Substitutions in a nanobody against a coral Werner syndrome helicase-like protein

Target sequence: MPAATQHKPVIDKKELELQGSLYSTLMRLRTELSHSLDCPPYMIATNKILLDIAKHRPTTTGSLLKVDGVSERQCERFGEQLVNCVATFCKENELDADMFKDQTDSGNATDTKVIFSVL

Starting nanobody (VHH) sequence: QVQLVESGGGLAKPGGSLRLSCVATGTIFKLLHMGWYRQAPGKDRELVAEINNDGTTNYADSVKGRFTISRDDAKNAVYLQMSDLKSEDTAVYYCNILGIVTIDDDLDLGEYWGQGTRVTVSS

The predicted pose of the binder on its target:
Amino acid sequence: MPAATQHKPVIDKKELELQGSLYSTLMRLRTELSHSLDCPPYMIATNKILLDIAKHRPTTTGSLLKVDGVSERQCERFGEQLVNCVATFCKENELDADMFKDQTDSGNATDTKVIFSVL
Amino acid sequence: QVQLVESGGGLAKPGGSLRLSCVATGTIFKLLHMGWYRQAPGKDRELVAEINNDGTTNYADSVKGRFTISRDDAKNAVYLQMSDLKSEDTAVYYCNILGIVTIDDDLDLGEYWGQGTRVTVSS
């Protein structure tokens, strides 16, 4: 279990500003993908999905599927580009990544694996 | 708890100008990302312009050089100056913001849309 803390970013203004910066970066990526793939932006990800990505910072397609509303089809089509953007942002800004509440994998024998999948 | 009030739409002639305004009200600590989108009849909603917390801007290719986004953080406002208007600019324009807001006495991010303001460009 990474850091043993389930992050609740209720107080740290710097954290919220970084989430906002990642959100803006993801919106720009969505625009680029929408243009290059000639598809509507909502098919790539809704604004709500991008906001949740900015908060949880998935860096693998497996983690991306944990974001509410992300389908396997979206993940297959756009997932690598989305998670690579997140991973780069997190590395450049020294942010924790893959910040999901422990679901069924808290008992996973590879515990601390969510954080390990990031770093 | 946050409301967006858009204004400035209306009828314009080709080559004319309009200035859209969007003012956010409510329990807002800080506005981070702001943008203008538009939706023409029979088309999907598309980004027109956006401005980040650090002032970095991005524009759709179709409006570069004609439209300018700006922000006034003291007024919690975002603007779209539209110049050299064309018939293809006819659409409903929507304000969109991301901000740090108060939710149940805690700070968190919130994402909000305006109800839209219509811009019609015709001779």

The target is Werner syndrome ATP-dependent helicase-like isoform X2 from Orbicella faveolata, possibly a single domain of it. The site is a helical surface where target Leu16, Tyr23, Met27 and Leu51 offer nonpolar packing among polar and charged neighbors. The starting nanobody meets it with all three CDR loops and a little framework. Numbering is sequential along each chain and follows no antibody scheme.

All structures and binding outcomes here come from a structure prediction model, and none is measured. Each round makes substitutions in the incumbent, the best design so far, and is judged against it.

Round 1 tries N58W in CDR2 and L109E in CDR3. In this binder, the pair sharply reduces predicted binding. Binder Asn58 has no stable contact to lose, but Leu109 rests against target Leu16, Gln19, Leu51 and Lys55. The variant cannot be placed reliably on the target. Burying a carboxylate between leucines is a likely cause, though the tryptophan may contribute.

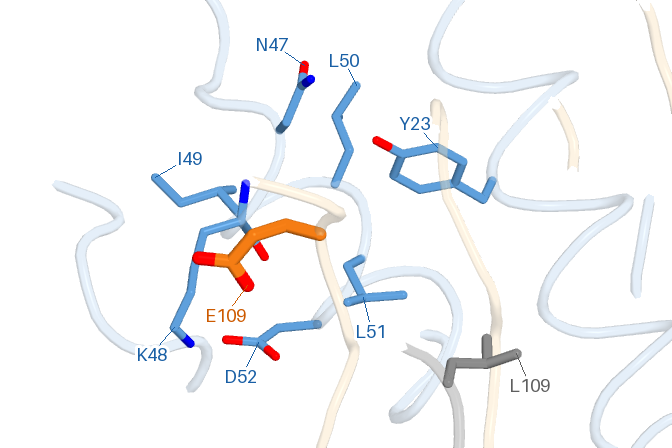
L109E overlaid on the incumbent's pose, with the old side chain gray, the new one orange and target residues, including Tyr23, Lys48 and Leu51, blue. Throughout, dashed lines are the polar contacts of just the one model drawn; only those that persist from model to model count as bonds in the text.

Round 2 brings D108E and G110P, both in CDR3, and modelled binding suffers badly. Binder Asp108 forms a salt bridge with target Lys55, while Gly110 makes no lasting contact. The variant has no dependable pose. Since glutamate keeps the charge, suspicion falls on proline, which restricts the backbone right beside binder Leu109.

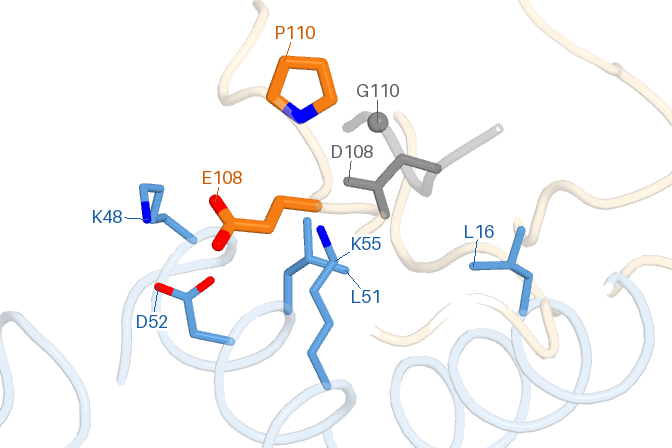
D108E and G110P overlaid on the incumbent's pose, near target Leu16, Leu51 and Lys55.

Round 3 checks E50I in CDR2 and L107F in CDR3 in silico, and the pair looks like a major downgrade. Binder Glu50 only grazes target Met27, and Leu107 lies against target Lys13. No trustworthy complex emerges after the change, and these modest contacts do not explain so large a loss.

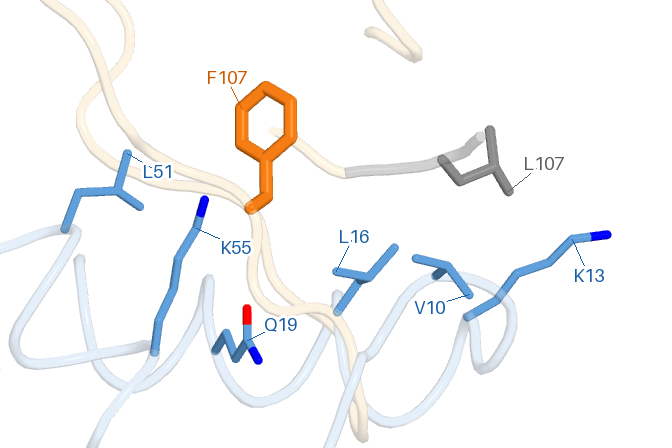
L107F overlaid on the incumbent's pose, near target Val10, Lys13 and Leu16.

For the L98I variant of round 4, in CDR3, predicted binding stays about the same. Binder Leu98 sits against target Tyr23 and Leu51; isoleucine keeps that packing and also reaches target Asn47. The pose shifts, bringing binder Phe29 onto target Glu17, binder Leu32 onto target Gly20, and binder Glu50 into a salt bridge with target Arg30. The salt bridges to target Glu17 and Lys55 disappear, as does the hydrogen bond from binder His33 to target Ser24. Gains and losses seem to cancel, and Leu98 stays.

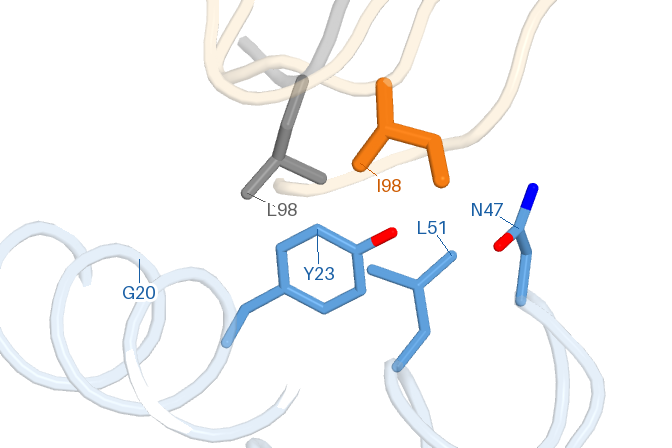
L98I with target Gly20, Tyr23, Asn47 and Leu51.

Round 5 combines L98P and L109D in CDR3, which greatly reduces computed binding. These binder leucines both cover target Leu51, with Leu98 also on target Tyr23, and without them no clear pose is found. Proline may distort the loop, and aspartate puts charge on a largely nonpolar patch; either could be enough.

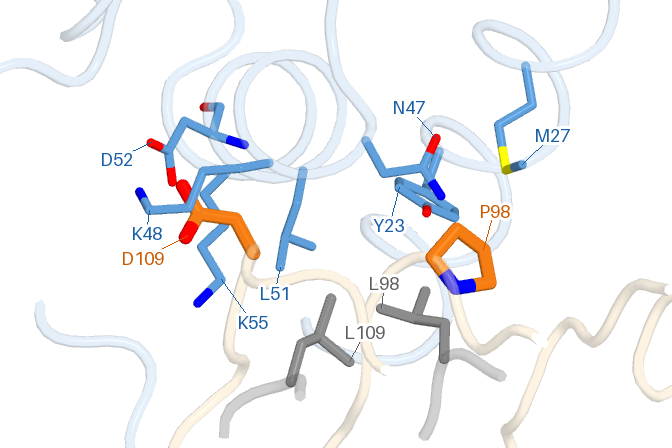
L98P and L109D overlaid on the incumbent's pose, near target Tyr23, Leu51 and Lys55.

With N52D in CDR2, in round 6, predicted binding improves. Binder Asn52 hydrogen bonds to target Ser24, whereas Asp52 forms a salt bridge with target Arg28. Aspartate has nearly the same shape as asparagine, so the gain probably comes from adding a complementary charge without needing more room. This variant becomes the incumbent.

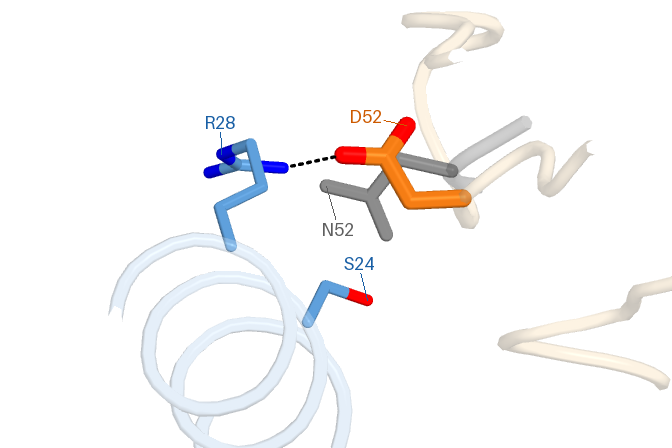
N52D with target Ser24 and Arg28.

Round 7 checks L98D and E111D in CDR3 in silico, and they look like a steep downgrade. In the incumbent, Leu98 covers target Tyr23 and Leu51, while binder Glu111 just brushes those residues and target Asn47. The variant has no reliable placement. The cost of stripping water from Asp98 is a plausible reason, although the shorter acid at 111 is not tested separately.

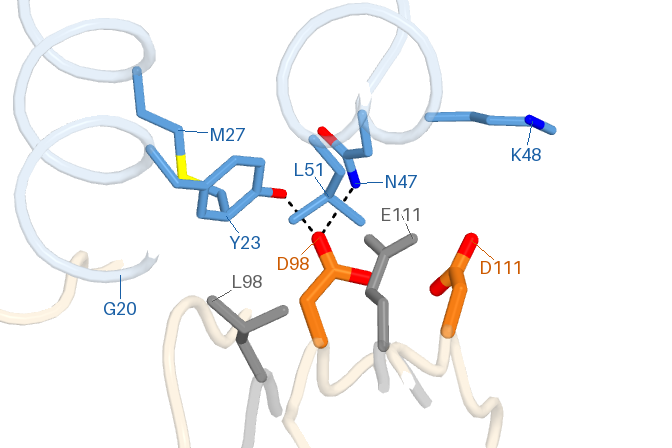
L98D and E111D with target Tyr23, Asn47 and Leu51.

For the L107P variant of round 8, in CDR3, binding is expected to deteriorate severely. Binder Leu107 leans on target Lys13, and proline alone is enough to leave the pose uncertain. It shortens the side chain's reach and constrains the backbone, which may also displace binder Asp108 and Leu109.

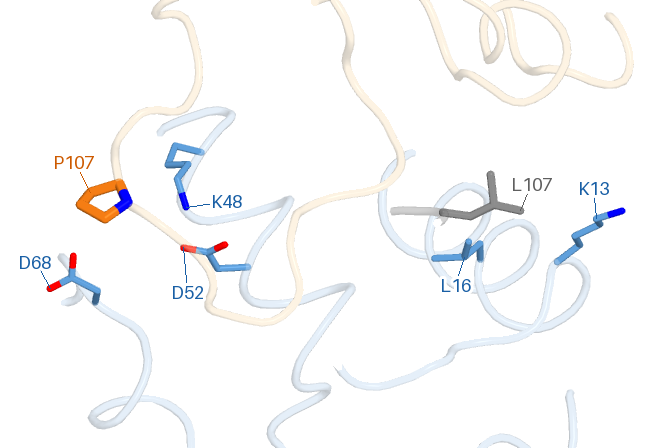
L107P overlaid on the incumbent's pose, with target residues including Lys13 and Leu16.

Round 9 pairs H33F in CDR1 with D108F in CDR3. In this binder, they strongly reduce predicted binding. Binder His33 nestles against target Tyr23, Ser24 and Met27 and hydrogen bonds to that serine, while binder Asp108 pairs with target Lys55. No credible pose remains. Phenylalanine can make neither polar interaction, which may explain the loss, but the blame cannot be divided.

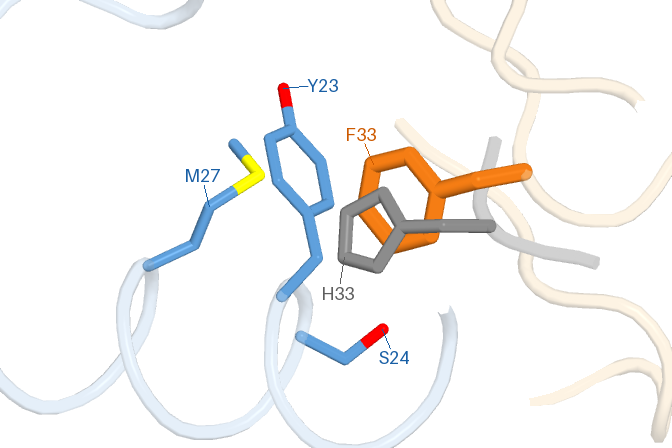
H33F with target Tyr23, Ser24 and Met27.

Round 10 turns to I103W in CDR3, and modelled binding suffers heavily. Binder Ile103 has no persistent contact with the target, yet the tryptophan variant cannot be docked with confidence. The contacts do not explain this; the bulky ring might change the shape of the loop.

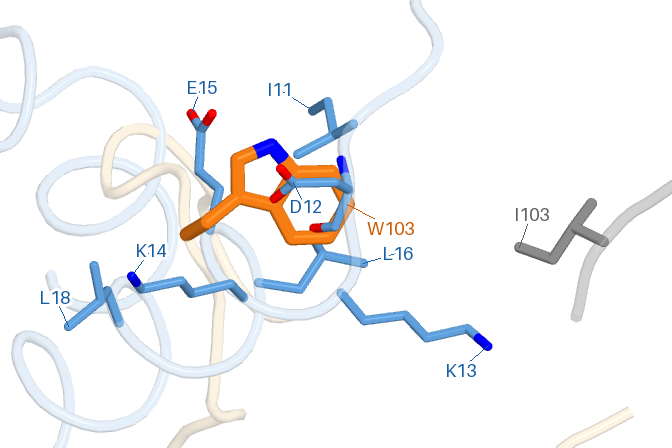
I103W overlaid on the incumbent's pose, near target Ile11, Lys13 and Leu16.

Round 11 checks F29D and L32Q in CDR1 in silico, and they look like an upgrade. Binder Phe29 lies against target Lys13; Asp29 keeps that contact and adds a salt bridge to it. Binder Leu32 only skims target Leu16, Glu17 and Gly20, whereas Gln32 settles against that glutamate. Binder Leu109 loses its packing with target Leu16. Polar side chains seem to suit this charged stretch of helix, though neither substitution can be credited alone. Both are carried forward.

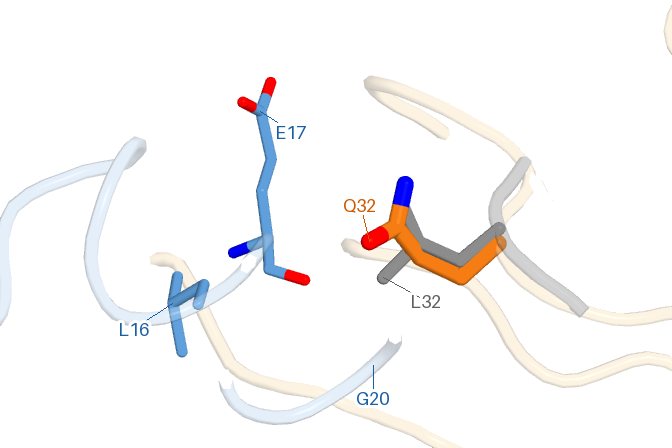
L32Q with target Leu16, Glu17 and Gly20.

For the round 12 variant, N96G with L98S in CDR3, predicted binding deteriorates greatly. Binder Asn96 lightly touches target Tyr23 and Asn47, and glycine gives that up. Binder Ser98 still meets target Tyr23 and hydrogen bonds to it, but lacks the leucine's contact with target Leu51. Also lost are the packing of binder Asp29 on target Lys13, that of binder His33 on target Ser24, and the hydrogen bond from binder Glu111 to target Asn47. The new hydrogen bond apparently cannot repay the looser fit.

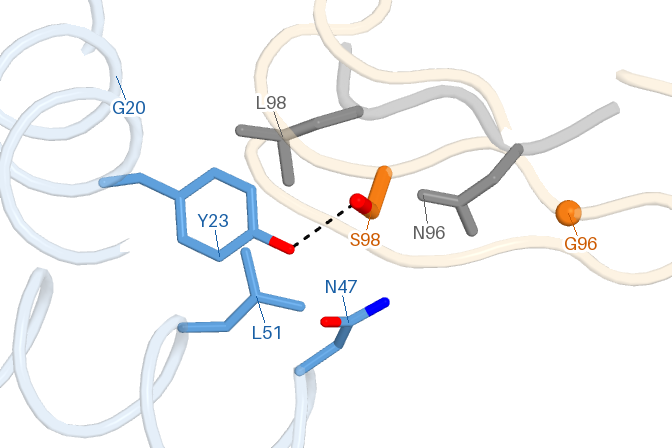
N96G and L98S with target Tyr23, Asn47 and Leu51.

Round 13 makes G99A and G110L in CDR3, which boosts computed binding. Neither glycine has a steady contact, nor does Ala99, and Leu110 only grazes target Lys55. Elsewhere, binder Lys30 gains packing against target Glu17. Direct contacts explain little here, but replacing flexible glycines may help hold the loop in its bound shape. Both substitutions join the incumbent.

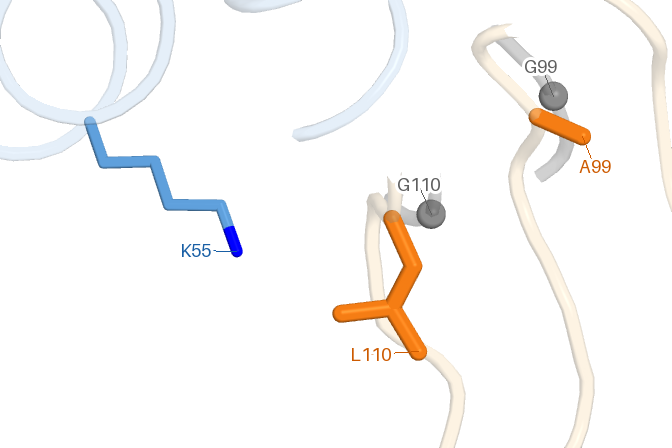
G99A and G110L with target Lys55.

With D106K and L107Y in CDR3, in round 14, predicted binding is essentially unaffected. Binder Lys106 reaches target Val10, where Asp106 has no regular partner, and binder Tyr107 adds target Leu16 to the leucine's contact with target Lys13. Binder Ile100 also gains contact with that lysine, but binder Asp29 and Lys30 lose theirs, including the Asp29 salt bridge. The trade appears even, and the incumbent stays.

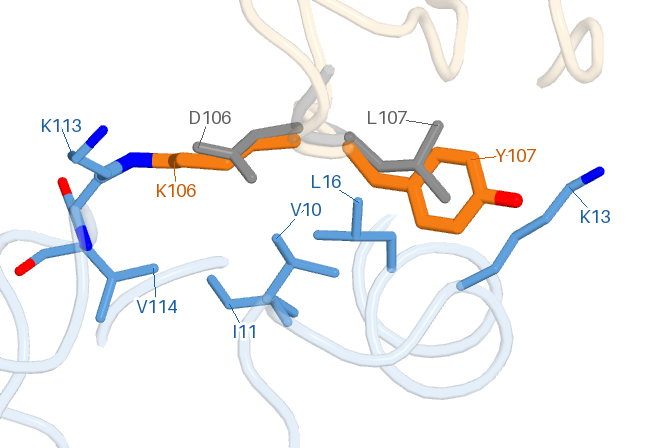
D106K and L107Y with target Val10, Lys13 and Leu16.

Round 15 checks D108E alone in silico, and it looks like a wash. The longer CDR3 acid gives up the salt bridge to target Lys55 and just brushes target Leu16, against which binder Leu107 now packs. Asp108 is retained, but its bridge seems dispensable. This points further toward G110P as the trouble in round 2, although the background has since changed.

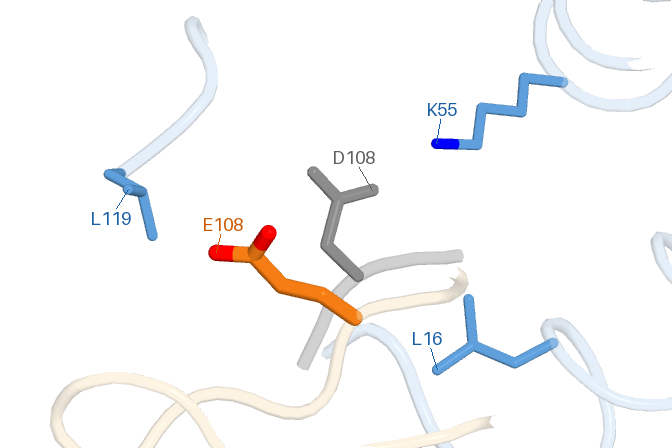
D108E with target Leu16, Lys55 and Leu119.

For the round 16 variant, L107Y with L109F in CDR3, binding is predicted to deteriorate sharply. Binder Tyr107 again spans target Lys13 and Leu16. Binder Phe109 keeps the leucine's packing with target Gln19 and Leu51 and its backbone hydrogen bond to target Lys55, and extends to target Gly20 and Tyr23. The pose shifts: binder Gln32 gains hydrogen bonds to target Ser24 and the Gly20 backbone, while binder Asp29 and Lys30 lose packing on target Lys13, and Lys30 also on target Glu17. Since Tyr107 is tolerated in round 14, albeit beside Lys106, the larger ring at 109 is the likelier cause.

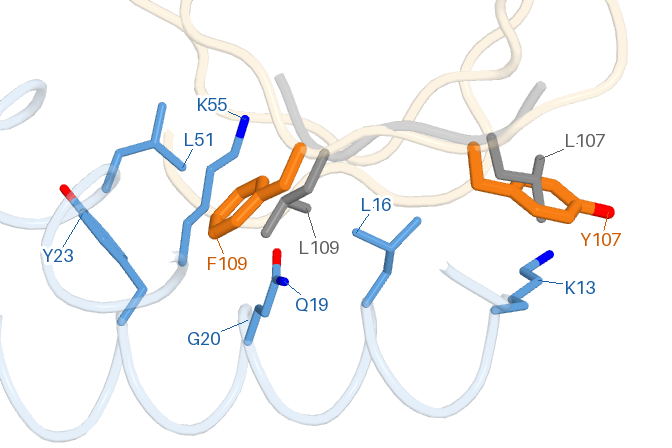
L107Y and L109F with target Lys13, Leu16, Tyr23 and Leu51.

Round 17 tries Q32H in CDR1 and E50I in CDR2. In this binder, the pair reduces predicted binding and is not kept. Binder His32 packs against target Glu17 and Gly20, and binder Ile50 against target Met27, where the incumbent's residues make only glancing contact. However, binder Asp29 loses its packing and salt bridge with target Lys13, and binder His33 its packing on target Ser24. Those losses may outweigh the closer local fit.

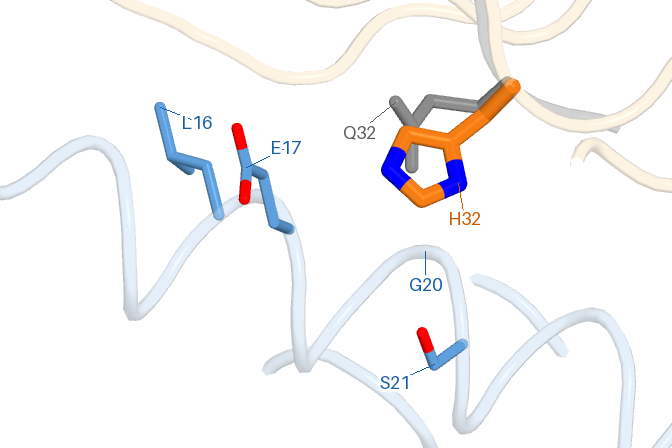
Q32H with target Leu16, Glu17, Gly20 and Ser21.

The best design overall is the one from round 13. It carries F29D, L32Q, N52D, G99A and G110L, has a confidently modelled interface, and is predicted to bind far better than the start.

Final sequence: QVQLVESGGGLAKPGGSLRLSCVATGTIDKLQHMGWYRQAPGKDRELVAEIDNDGTTNYADSVKGRFTISRDDAKNAVYLQMSDLKSEDTAVYYCNILAIVTIDDDLDLLEYWGQGTRVTVSS

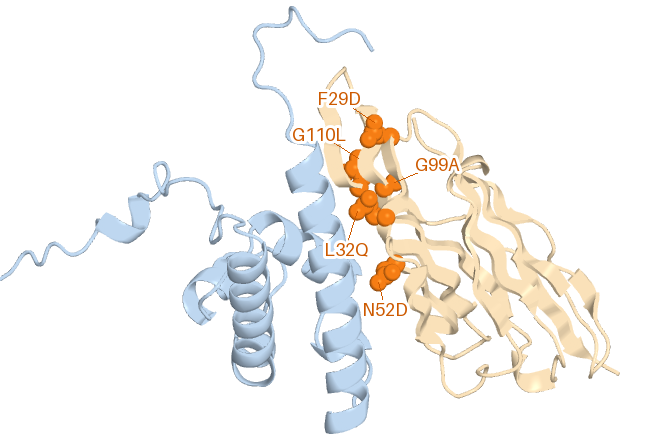
The final complex, with the target pale blue, the binder pale orange and the side chains that differ from the start as orange spheres.

The predictions favor a binder with an aliphatic center. Binder Leu98 covers target Tyr23 and Leu51, binder Leu109 covers target Gln19 and Leu51, and binder Ile100 and Leu107 extend the packing to target Leu16 and Lys13. Isoleucine serves about as well at 98. Beside this center, binder His33 both packs and hydrogen bonds at target Ser24.

Around it, they favor complementary charges: binder Asp52 for target Arg28, binder Asp29 (tested together with Gln32) for target Lys13, and binder Lys30 for target Glu17. The bridge from binder Asp108 to target Lys55 appears less important. Hydrogen bonds complete the modelled interface, from binder Tyr37 and Glu111 to target Asn47, binder Asp44 to target Tyr42, and binder Asn53 to target Ser21. Within CDR3, Ala99 and Leu110 are favored as a pair over glycines.

The clearest things to avoid, by these predictions, are proline at binder position 107 and tryptophan at 103. Paired substitutions also argue, less directly, against proline at 98 or 110, aspartate or serine at 98, an acid or phenylalanine at 109, phenylalanines at 33 and 108, and isoleucine at 50. Extra local contact brings no predicted gain in the variants where it comes at the expense of CDR1's hold on target Lys13.